The target is a nucleotide-binding universal stress protein (UspA family) from Carboxydocella.

Target sequence: MKKILVAVDGSRHSDKALKAVKDLLRLNDSLAITVLYVIDIPNNVLAHQAGEISPAVFEEQARINAETVLARARDFFRIDGFEVQTLSKYGHPATVICKVAEYEGYDMIVVGSRGLGAVKGLFMGSISSKVAHLAPCPVLIVK

Starting minibinder: QTLQEKLEDVESEDDAMELLNDLKKKYSSKEHFSKATLKQALYHLAIFKSKVQEYPEIVKKIKEVIKVINKKLAQ

Here is the predicted structure of the unmutated complex.
């Protein structure tokens, strides 16, 4: 059986990744899917500088966001009769994604991309590119 | 369009500054916002700030918006 790990963060790009995985399930409904949300706490939050978001508020919102995104992902698959596992982890997203894929024996990682809009953007350096370089298995990057 | 989606659509320093000026104006207004909405905004702004560390003018503006939201949250 093929085990697939799809990483999400609630963005439009991760929604495209979920859609691609559902299309794969339509072709082969024996796939075992885990949806992973990685809770990343930025350095500026850890530094606790005056006038910043409090670490407590950030962590509360991060947990709420993770629960919301994963619940919506389960519903997205269940509408078409598919069941998926969901998982949240703390850490740096690319590192956590690759470690989970390695240690839990996943056959493929699926991640979203920032697409052509991100190429024009000021903000390059995506988690997807780091996952592609570090992954212990094939990576599908969904545009 | 959600705040997360607006931040994802930023492609330039000018885009970032325009959005952040709009957010500062929005959260400085008399409009009522739930505490949940304010906390969610703080969360997404903190994430965006971590991505733009190399752009001091953007970082400075984000801090201004965060300060305004924190003030409103304390009300």
């Amino acid at each position: 059986m093929k085990k697939i790990l799809v990483a999400v963060d609630g963005s439009r790009h991760s929604d495209k990744a979920l859609k691609a995985v559902k299309d794969l399930l339509r072709l082969n409904d024996s796939l075992a899917i885990t949806v992973l949300y990685v809770i990343d706490i930025p350095n500026n939050v850890l530094a606790h500088q005056a006038g910043e978001i409090s670490p407590a508020v950030f962590e509360e919102q991060a947990r709420i966001n993770a629960e919301t995104v994963l619940a919506r992902a389960r519903d997205f698959f269940r509408i078409d009769g598919f069941e998926v596992q969901t998982l949240s982890k703390y850490g740096h997203p690319a590192t956590v994604i690759c470690k989970v894929a390695e240690y839990e024996g996943y056959d493929m990682i699926v991640v979203g991309s920032r697409g052509l809009g991100a190429v024009k953007g000021l903000f390059m350096g995506s988690i997807s590119s780091k996952v592609a370089h570090l992954a212990p298995c094939p990576v599908l990057i969904v545009k | 369009q959600t705040l997360q989606e607006k931040l994802e659509d930023v492609e330039s320093e000018d885009d970032a500054m325009e959005l952040l000026n709009d957010l500062k104006k929005k959260y400085s207004s008399k409009e009522h916002f739930s505490k949940a909405t304010l906390k969610q905004a703080l969360y997404h702004l903190a994430i965006f700030k971590s991505k733009v560390q190399e752009y001091p003018e953007i970082v400075k503006k984000i801090k201004e918006v965060i300060k305004v939201i924190n003030k409103k949250l304390a009300q």

Every structure and outcome here is computed rather than measured, with each effect judged by comparing predicted interfaces.

## Position 46

Q: What does a larger side chain do at binder Ala46, in helix 3?

A: A46V is computed to be favorable and becomes the baseline. Alanine rests against target Phe58, while valine reaches Ile53 as well. The extra nonpolar contact probably outweighs the loss of binder Tyr43's hydrogen bond to target Tyr37.

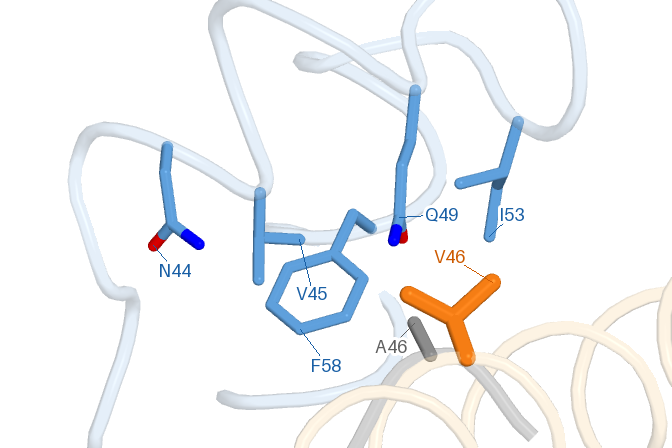
A46V near target Ile53 and Phe58, with the old side chain gray, the new one orange and target residues blue. These views use one predicted model apiece and draw its polar contacts as dashes; the text counts only contacts that most of the models share.

## Position 55

Q: What happens when a binder loop tyrosine becomes asparagine?

A: Y55N ranks higher and is kept. Tyr55 has no lasting contact, and Asn55 only grazes target Leu122, so the benefit may be indirect. Binder Val52 now meets Leu122, Lys51 forms a backbone hydrogen bond with target Met124, and binder Tyr43 regains its bond to target Tyr37.

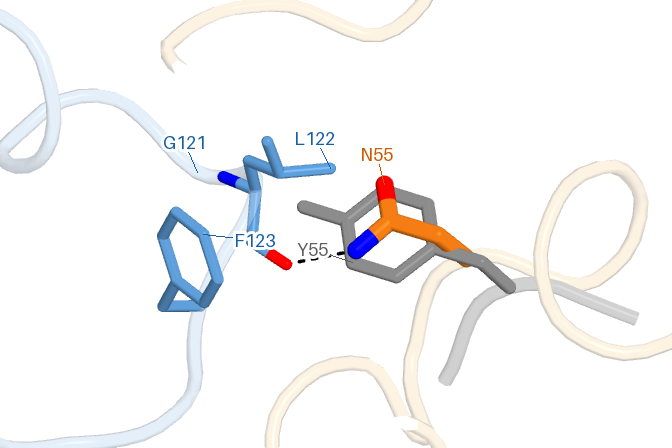
Y55N beside target Gly121, Leu122 and Phe123.

## Positions 31 and 66

Q: How does a loop charge reversal combine with an aromatic in helix 4?

A: Together, E31R and I66F rank lower, so the baseline stands. Binder position 31 stays off the interface, and Phe66 lies against target Glu52 as isoleucine did. Binder Gln53 and Asn70 even gain contacts, leaving the decline unexplained.

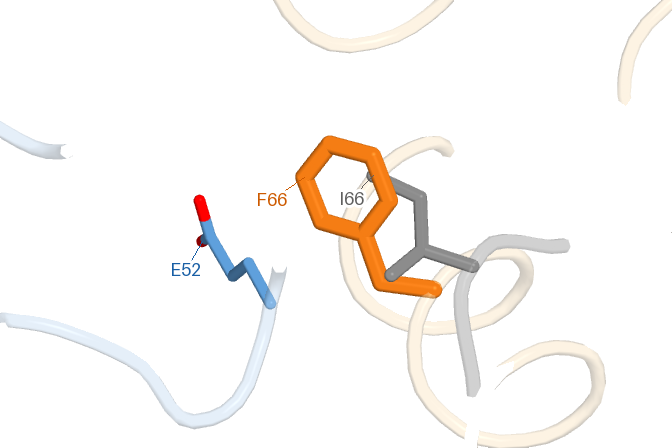
I66F beside target Glu52.

## Positions 11, 39 and 43

Q: What if polar binder residues turn nonpolar?

A: The combination of E11V, K39M and Y43F is computed to be unfavorable and is dropped. Loop position 11 remains marginal. In helix 3, Met39 keeps lysine's contacts with target Val57 and Gln61. Phe43 preserves the ring's packing but lacks the hydroxyl that bonded to target Tyr37. Any of these mutations could be responsible.

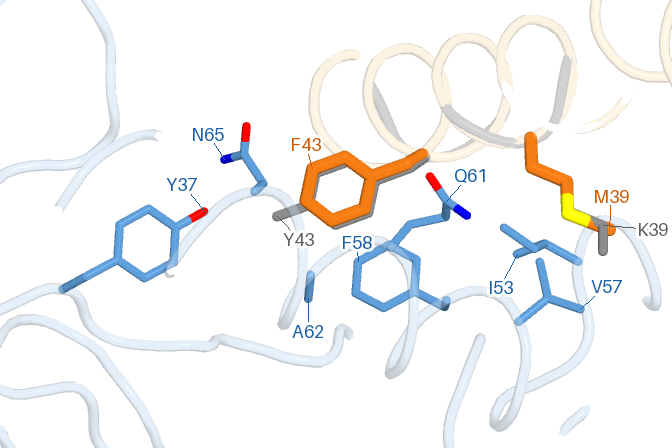
Y43F and K39M among target Tyr37, Val57, Phe58 and Gln61.

## Positions 40 and 44

Q: How do a shorter amide and a bigger ring fare in helix 3?

A: Q40N with H44W ranks higher, giving a new baseline. Binder position 40 brushes target Gln61 either way. Where His44 only skimmed target Asn65, Trp44 lies against Asn65 and Leu116. That broader surface may help, though it is not tested alone. Meanwhile, binder Tyr43 and Lys51 lose their hydrogen bonds, and Phe48 leaves target Phe123.

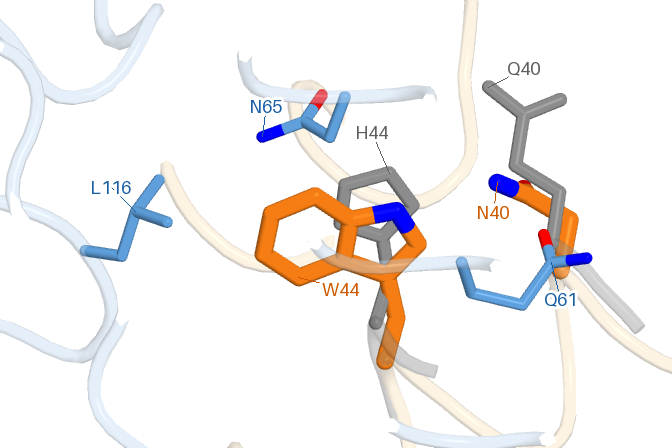
H44W and Q40N with target Gln61, Asn65 and Leu116.

## Position 6

Q: Does the charge on binder Lys6 matter?

A: K6Q leaves the ranking essentially unchanged and is not kept. Neither side chain at this helix 1 position makes steady contact with the target, which plausibly explains the indifference.

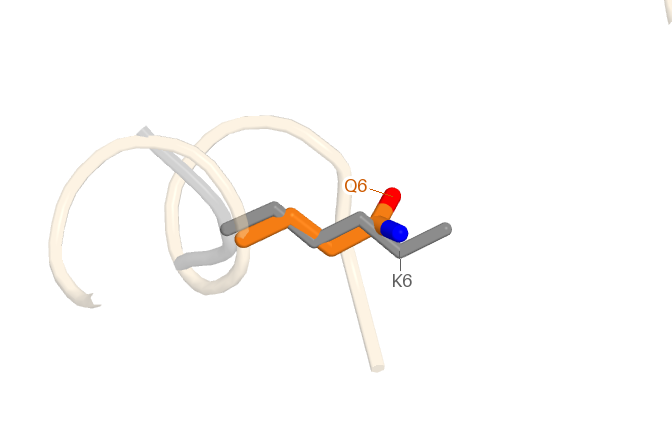
K6Q, with no target residue close enough to draw.

## Position 5

Q: What does shortening binder Glu5 in helix 1 do?

A: E5D ranks about level with the baseline, so glutamate stays. Glu5 only brushes target Arg12, whereas Asp5 forms a salt bridge with it. An added charge pair evidently need not improve a design.

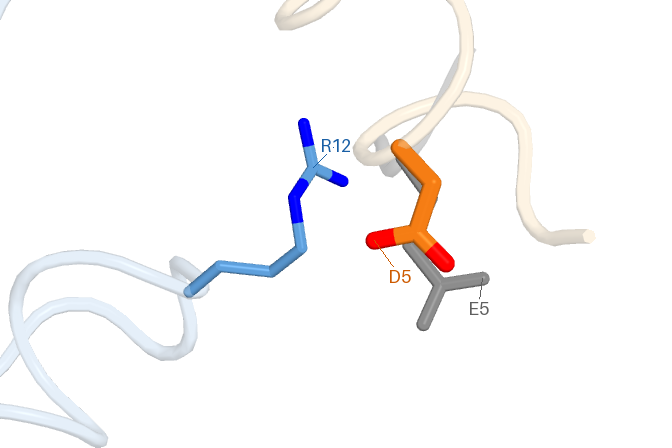
E5D beside target Arg12.

## Position 8

Q: And the same shortening one helical turn along?

A: E8D is computed to be roughly neutral and is not adopted. Binder Glu8 rests on target Ser11 and Arg12, with a salt bridge to Arg12 and a hydrogen bond to its backbone. Asp8 keeps only the Ser11 contact. Its retained charge, or binder Val52 returning to target Leu122, may compensate.

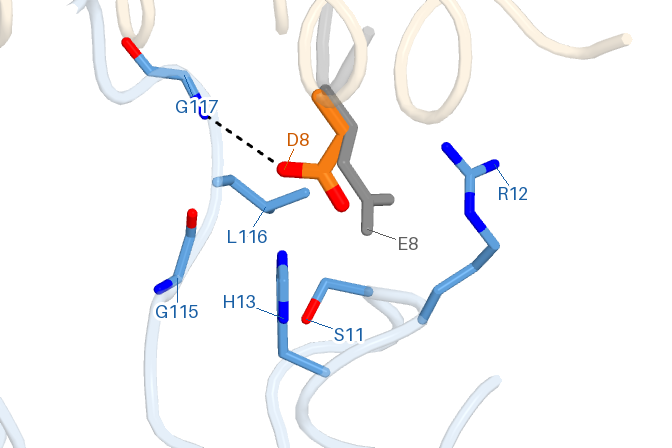
E8D near target Ser11, Arg12 and His13.

## Position 70

Q: What happens when binder Asn70, in helix 4, becomes an acid?

A: N70D ranks far lower and is discarded. Asparagine hydrogen-bonds to the backbone of target Glu52. Aspartate has no steady contact, and binder Ile66 loses Glu52 too. The likely reason is that aspartate lacks the amide's hydrogen-bond donor and brings negative charge toward a glutamate.

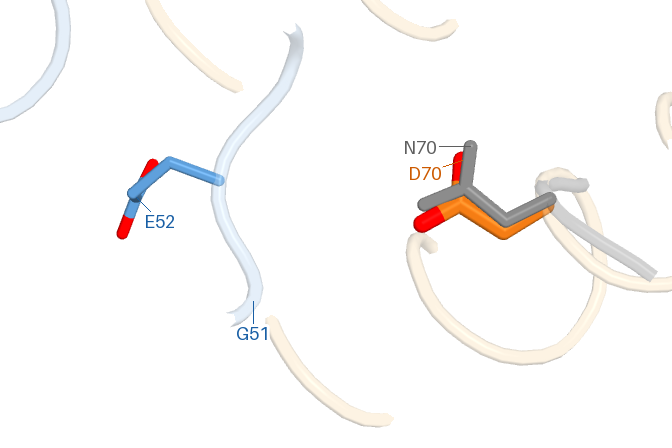
N70D beside target Gly51 and Glu52.

## Positions 7, 16 and 52

Q: What comes of changing binder residues that have no steady contact?

A: L7F, A16V and V52T are jointly computed to be favorable, and all enter the baseline. Phe7 in helix 1 reaches target Phe123, Val16 in helix 2 meets Leu122, and loop residue Thr52 grazes both. Binder Lys51 and Gln53 gain backbone hydrogen bonds to target Met124 and Leu122, respectively, although binder Trp44 leaves target Leu116. Better coverage of this nonpolar target loop seems to help, but the credit cannot be divided.

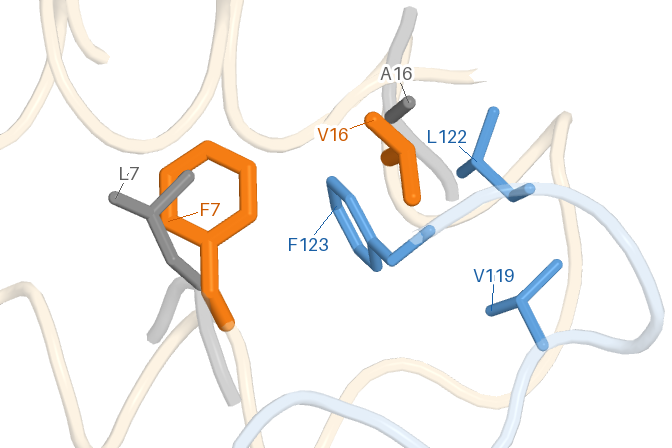
L7F and A16V near target Val119, Leu122 and Phe123.

## Positions 11, 52 and 55

Q: How does the binder respond to a shorter acid and bulkier residues in its loops?

A: The mutant carrying E11D, T52F and N55R ranks lower and is set aside. Position 11 stays peripheral. Phe52 presses more fully on target Leu122 and Phe123, and Arg55 keeps asparagine's Leu122 contact. However, binder Val16 loses Leu122, and the backbone bonds from Lys51 and Gln53 disappear. The added bulk may disturb the pairing of the backbones.

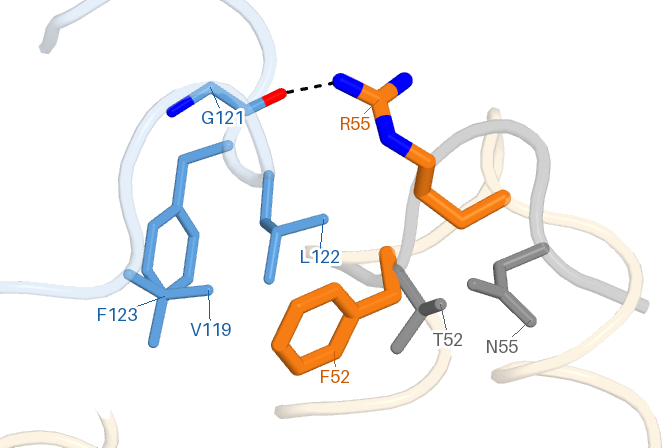
T52F and N55R near target Leu122 and Phe123.

## Positions 43 and 66

Q: What do a larger aromatic in helix 3 and a positive charge in helix 4 bring?

A: Y43W with I66K is computed to be strongly unfavorable, and neither is kept. Trp43 adds target Asn65 to tyrosine's contacts, and Lys66 replaces isoleucine's packing on target Glu52 with a salt bridge. Yet binder Asn70 loses its bond to that residue's backbone, and binder Glu5 leaves target Arg12. The Asn70 loss echoes N70D and may contribute.

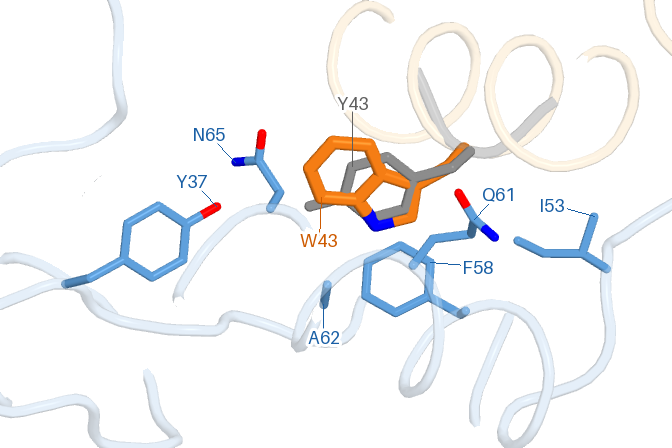
Y43W among target Phe58, Gln61, Ala62 and Asn65.

## Position 53

Q: What does lysine do in place of binder loop residue Gln53?

A: Q53K makes no clear difference, so glutamine remains. Both residues lie against target Phe123 and Met124 and form a backbone hydrogen bond with Leu122, which lysine also packs against. A bond between backbones can plausibly accommodate either side chain.

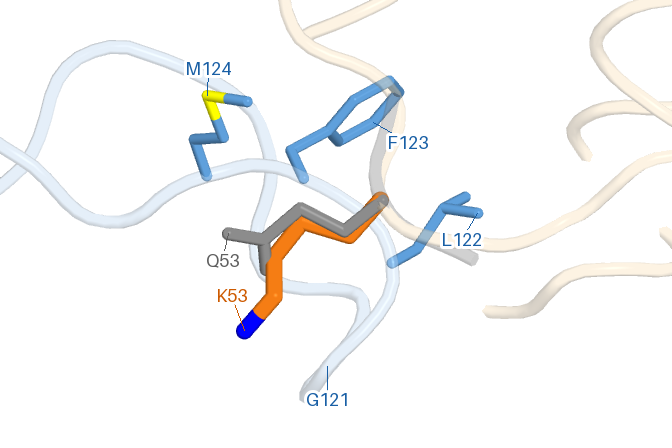
Q53K with target Leu122, Phe123 and Met124.

## Positions 8 and 55

Q: What if binder Glu8 loses its charge while Asn55 turns nonpolar?

A: E8Q plus N55L ranks below the baseline and is not retained. Gln8 keeps the Ser11 contact and the bond to Arg12's backbone on the target, but loses the salt bridge. Leu55 slips off target Leu122 and just brushes Gly121, while binder Lys51 and Gln53 lose their backbone bonds. Either site could account for the drop.

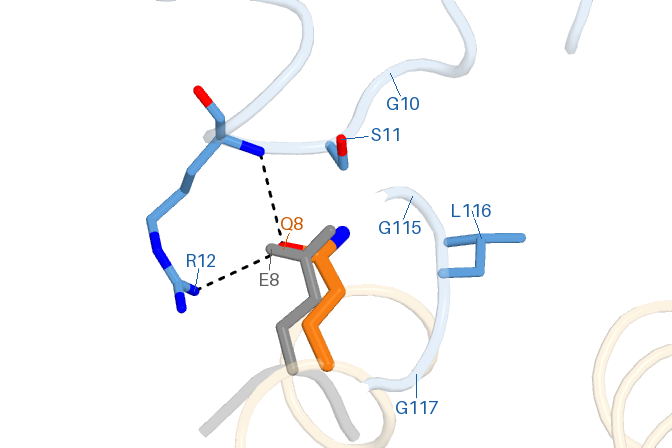
E8Q near target Ser11 and Arg12.

## Position 8 with serine

Q: How does a small, neutral side chain do here?

A: E8S is computed to be highly unfavorable, so Glu8 stays. Serine loses the bonds to target Arg12 and only skims Ser11, His13 and Arg114. Binder Glu5, Val46 and Gln53 also lose contacts. Since aspartate was tolerated on an earlier baseline without a salt bridge, negative charge or firm contact with target Ser11 may matter more than that particular bond.

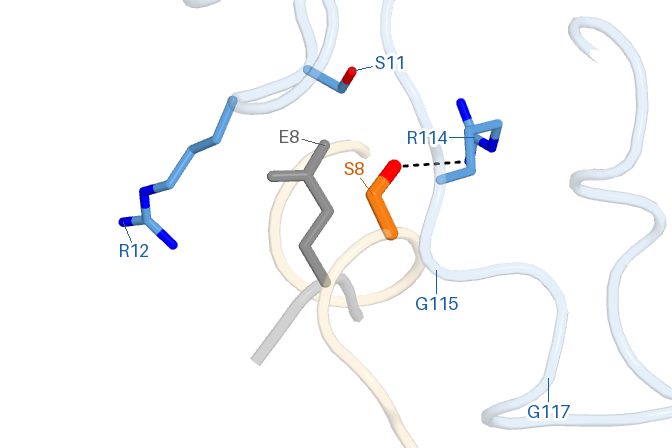
E8S near target Ser11, Arg12 and Arg114.

## Position 42

Q: What does a polar ring do in place of binder Leu42, in helix 3?

A: L42H ranks lower, and leucine is retained. Histidine still touches target Ile53, but binder Val46 no longer does, and binder Lys49 and Ile66 lose target Glu52. Despite new contacts from binder Ile47 and Leu73, the ring probably fits this nonpolar spot less well.

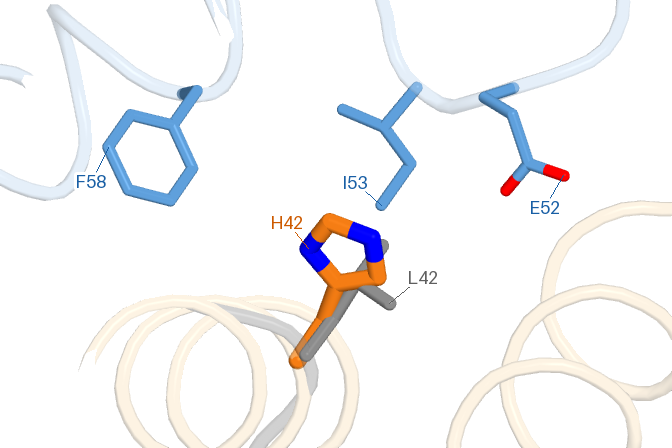
L42H with target Glu52, Ile53 and Phe58.

## Positions 43 and 51

Q: What happens when helix 3 gives up a hydroxyl and a lysine side chain?

A: Y43F with K51A ranks about the same and is not carried forward. Phe43 matches tyrosine's contacts with target Phe58, Gln61 and Ala62, and this baseline has no bond to target Tyr37 to lose. Ala51 gives up target Leu116 but keeps the backbone bond to Met124. Both trimmed groups appear dispensable here, although binder Ser50 and Gln53 lose some contact.

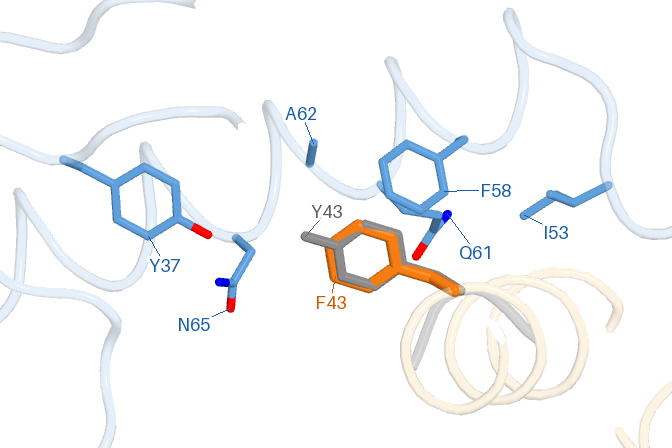
Y43F near target Tyr37, Phe58, Gln61 and Ala62.

## What this target wants

The best design carries L7F, A16V, Q40N, H44W, A46V, V52T and Y55N, and ranks far above the start, with a confidently predicted interface.

Final minibinder: QTLQEKFEDVESEDDVMELLNDLKKKYSSKEHFSKATLKNALYWLVIFKSKTQENPEIVKKIKEVIKVINKKLAQ

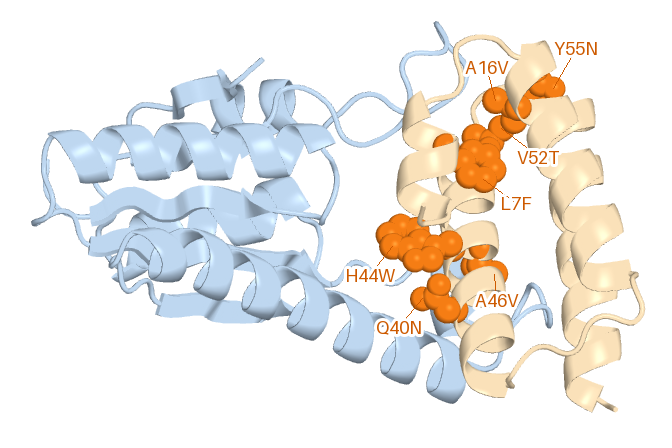
The final complex, with the target pale blue, the binder pale orange and side chains that differ from the start as orange spheres.

The predictions favor nonpolar side chains against target Ile53 and Phe58: leucine at binder position 42, valine at 46, and tyrosine or phenylalanine at 43. Around target Leu122 and Phe123, they favor the combination of binder Phe7, Val16 and Thr52, along with Asn55. Neighboring binder positions 51 and 53 supply backbone hydrogen bonds and tolerate the side-chain changes tried.

The favored polar anchors are an acid at binder position 8, facing target Ser11 and Arg12, and asparagine at 70, bonding to the backbone of target Glu52.

The models argue most strongly against binder Ser8, Asp70 and the Trp43–Lys66 pair. They also disfavor His42 and the combinations that put bulkier residues at 52 or 55. Several lower-ranked mutants gain a contact while losing hydrogen bonds elsewhere, so each new contact should be weighed against what it displaces.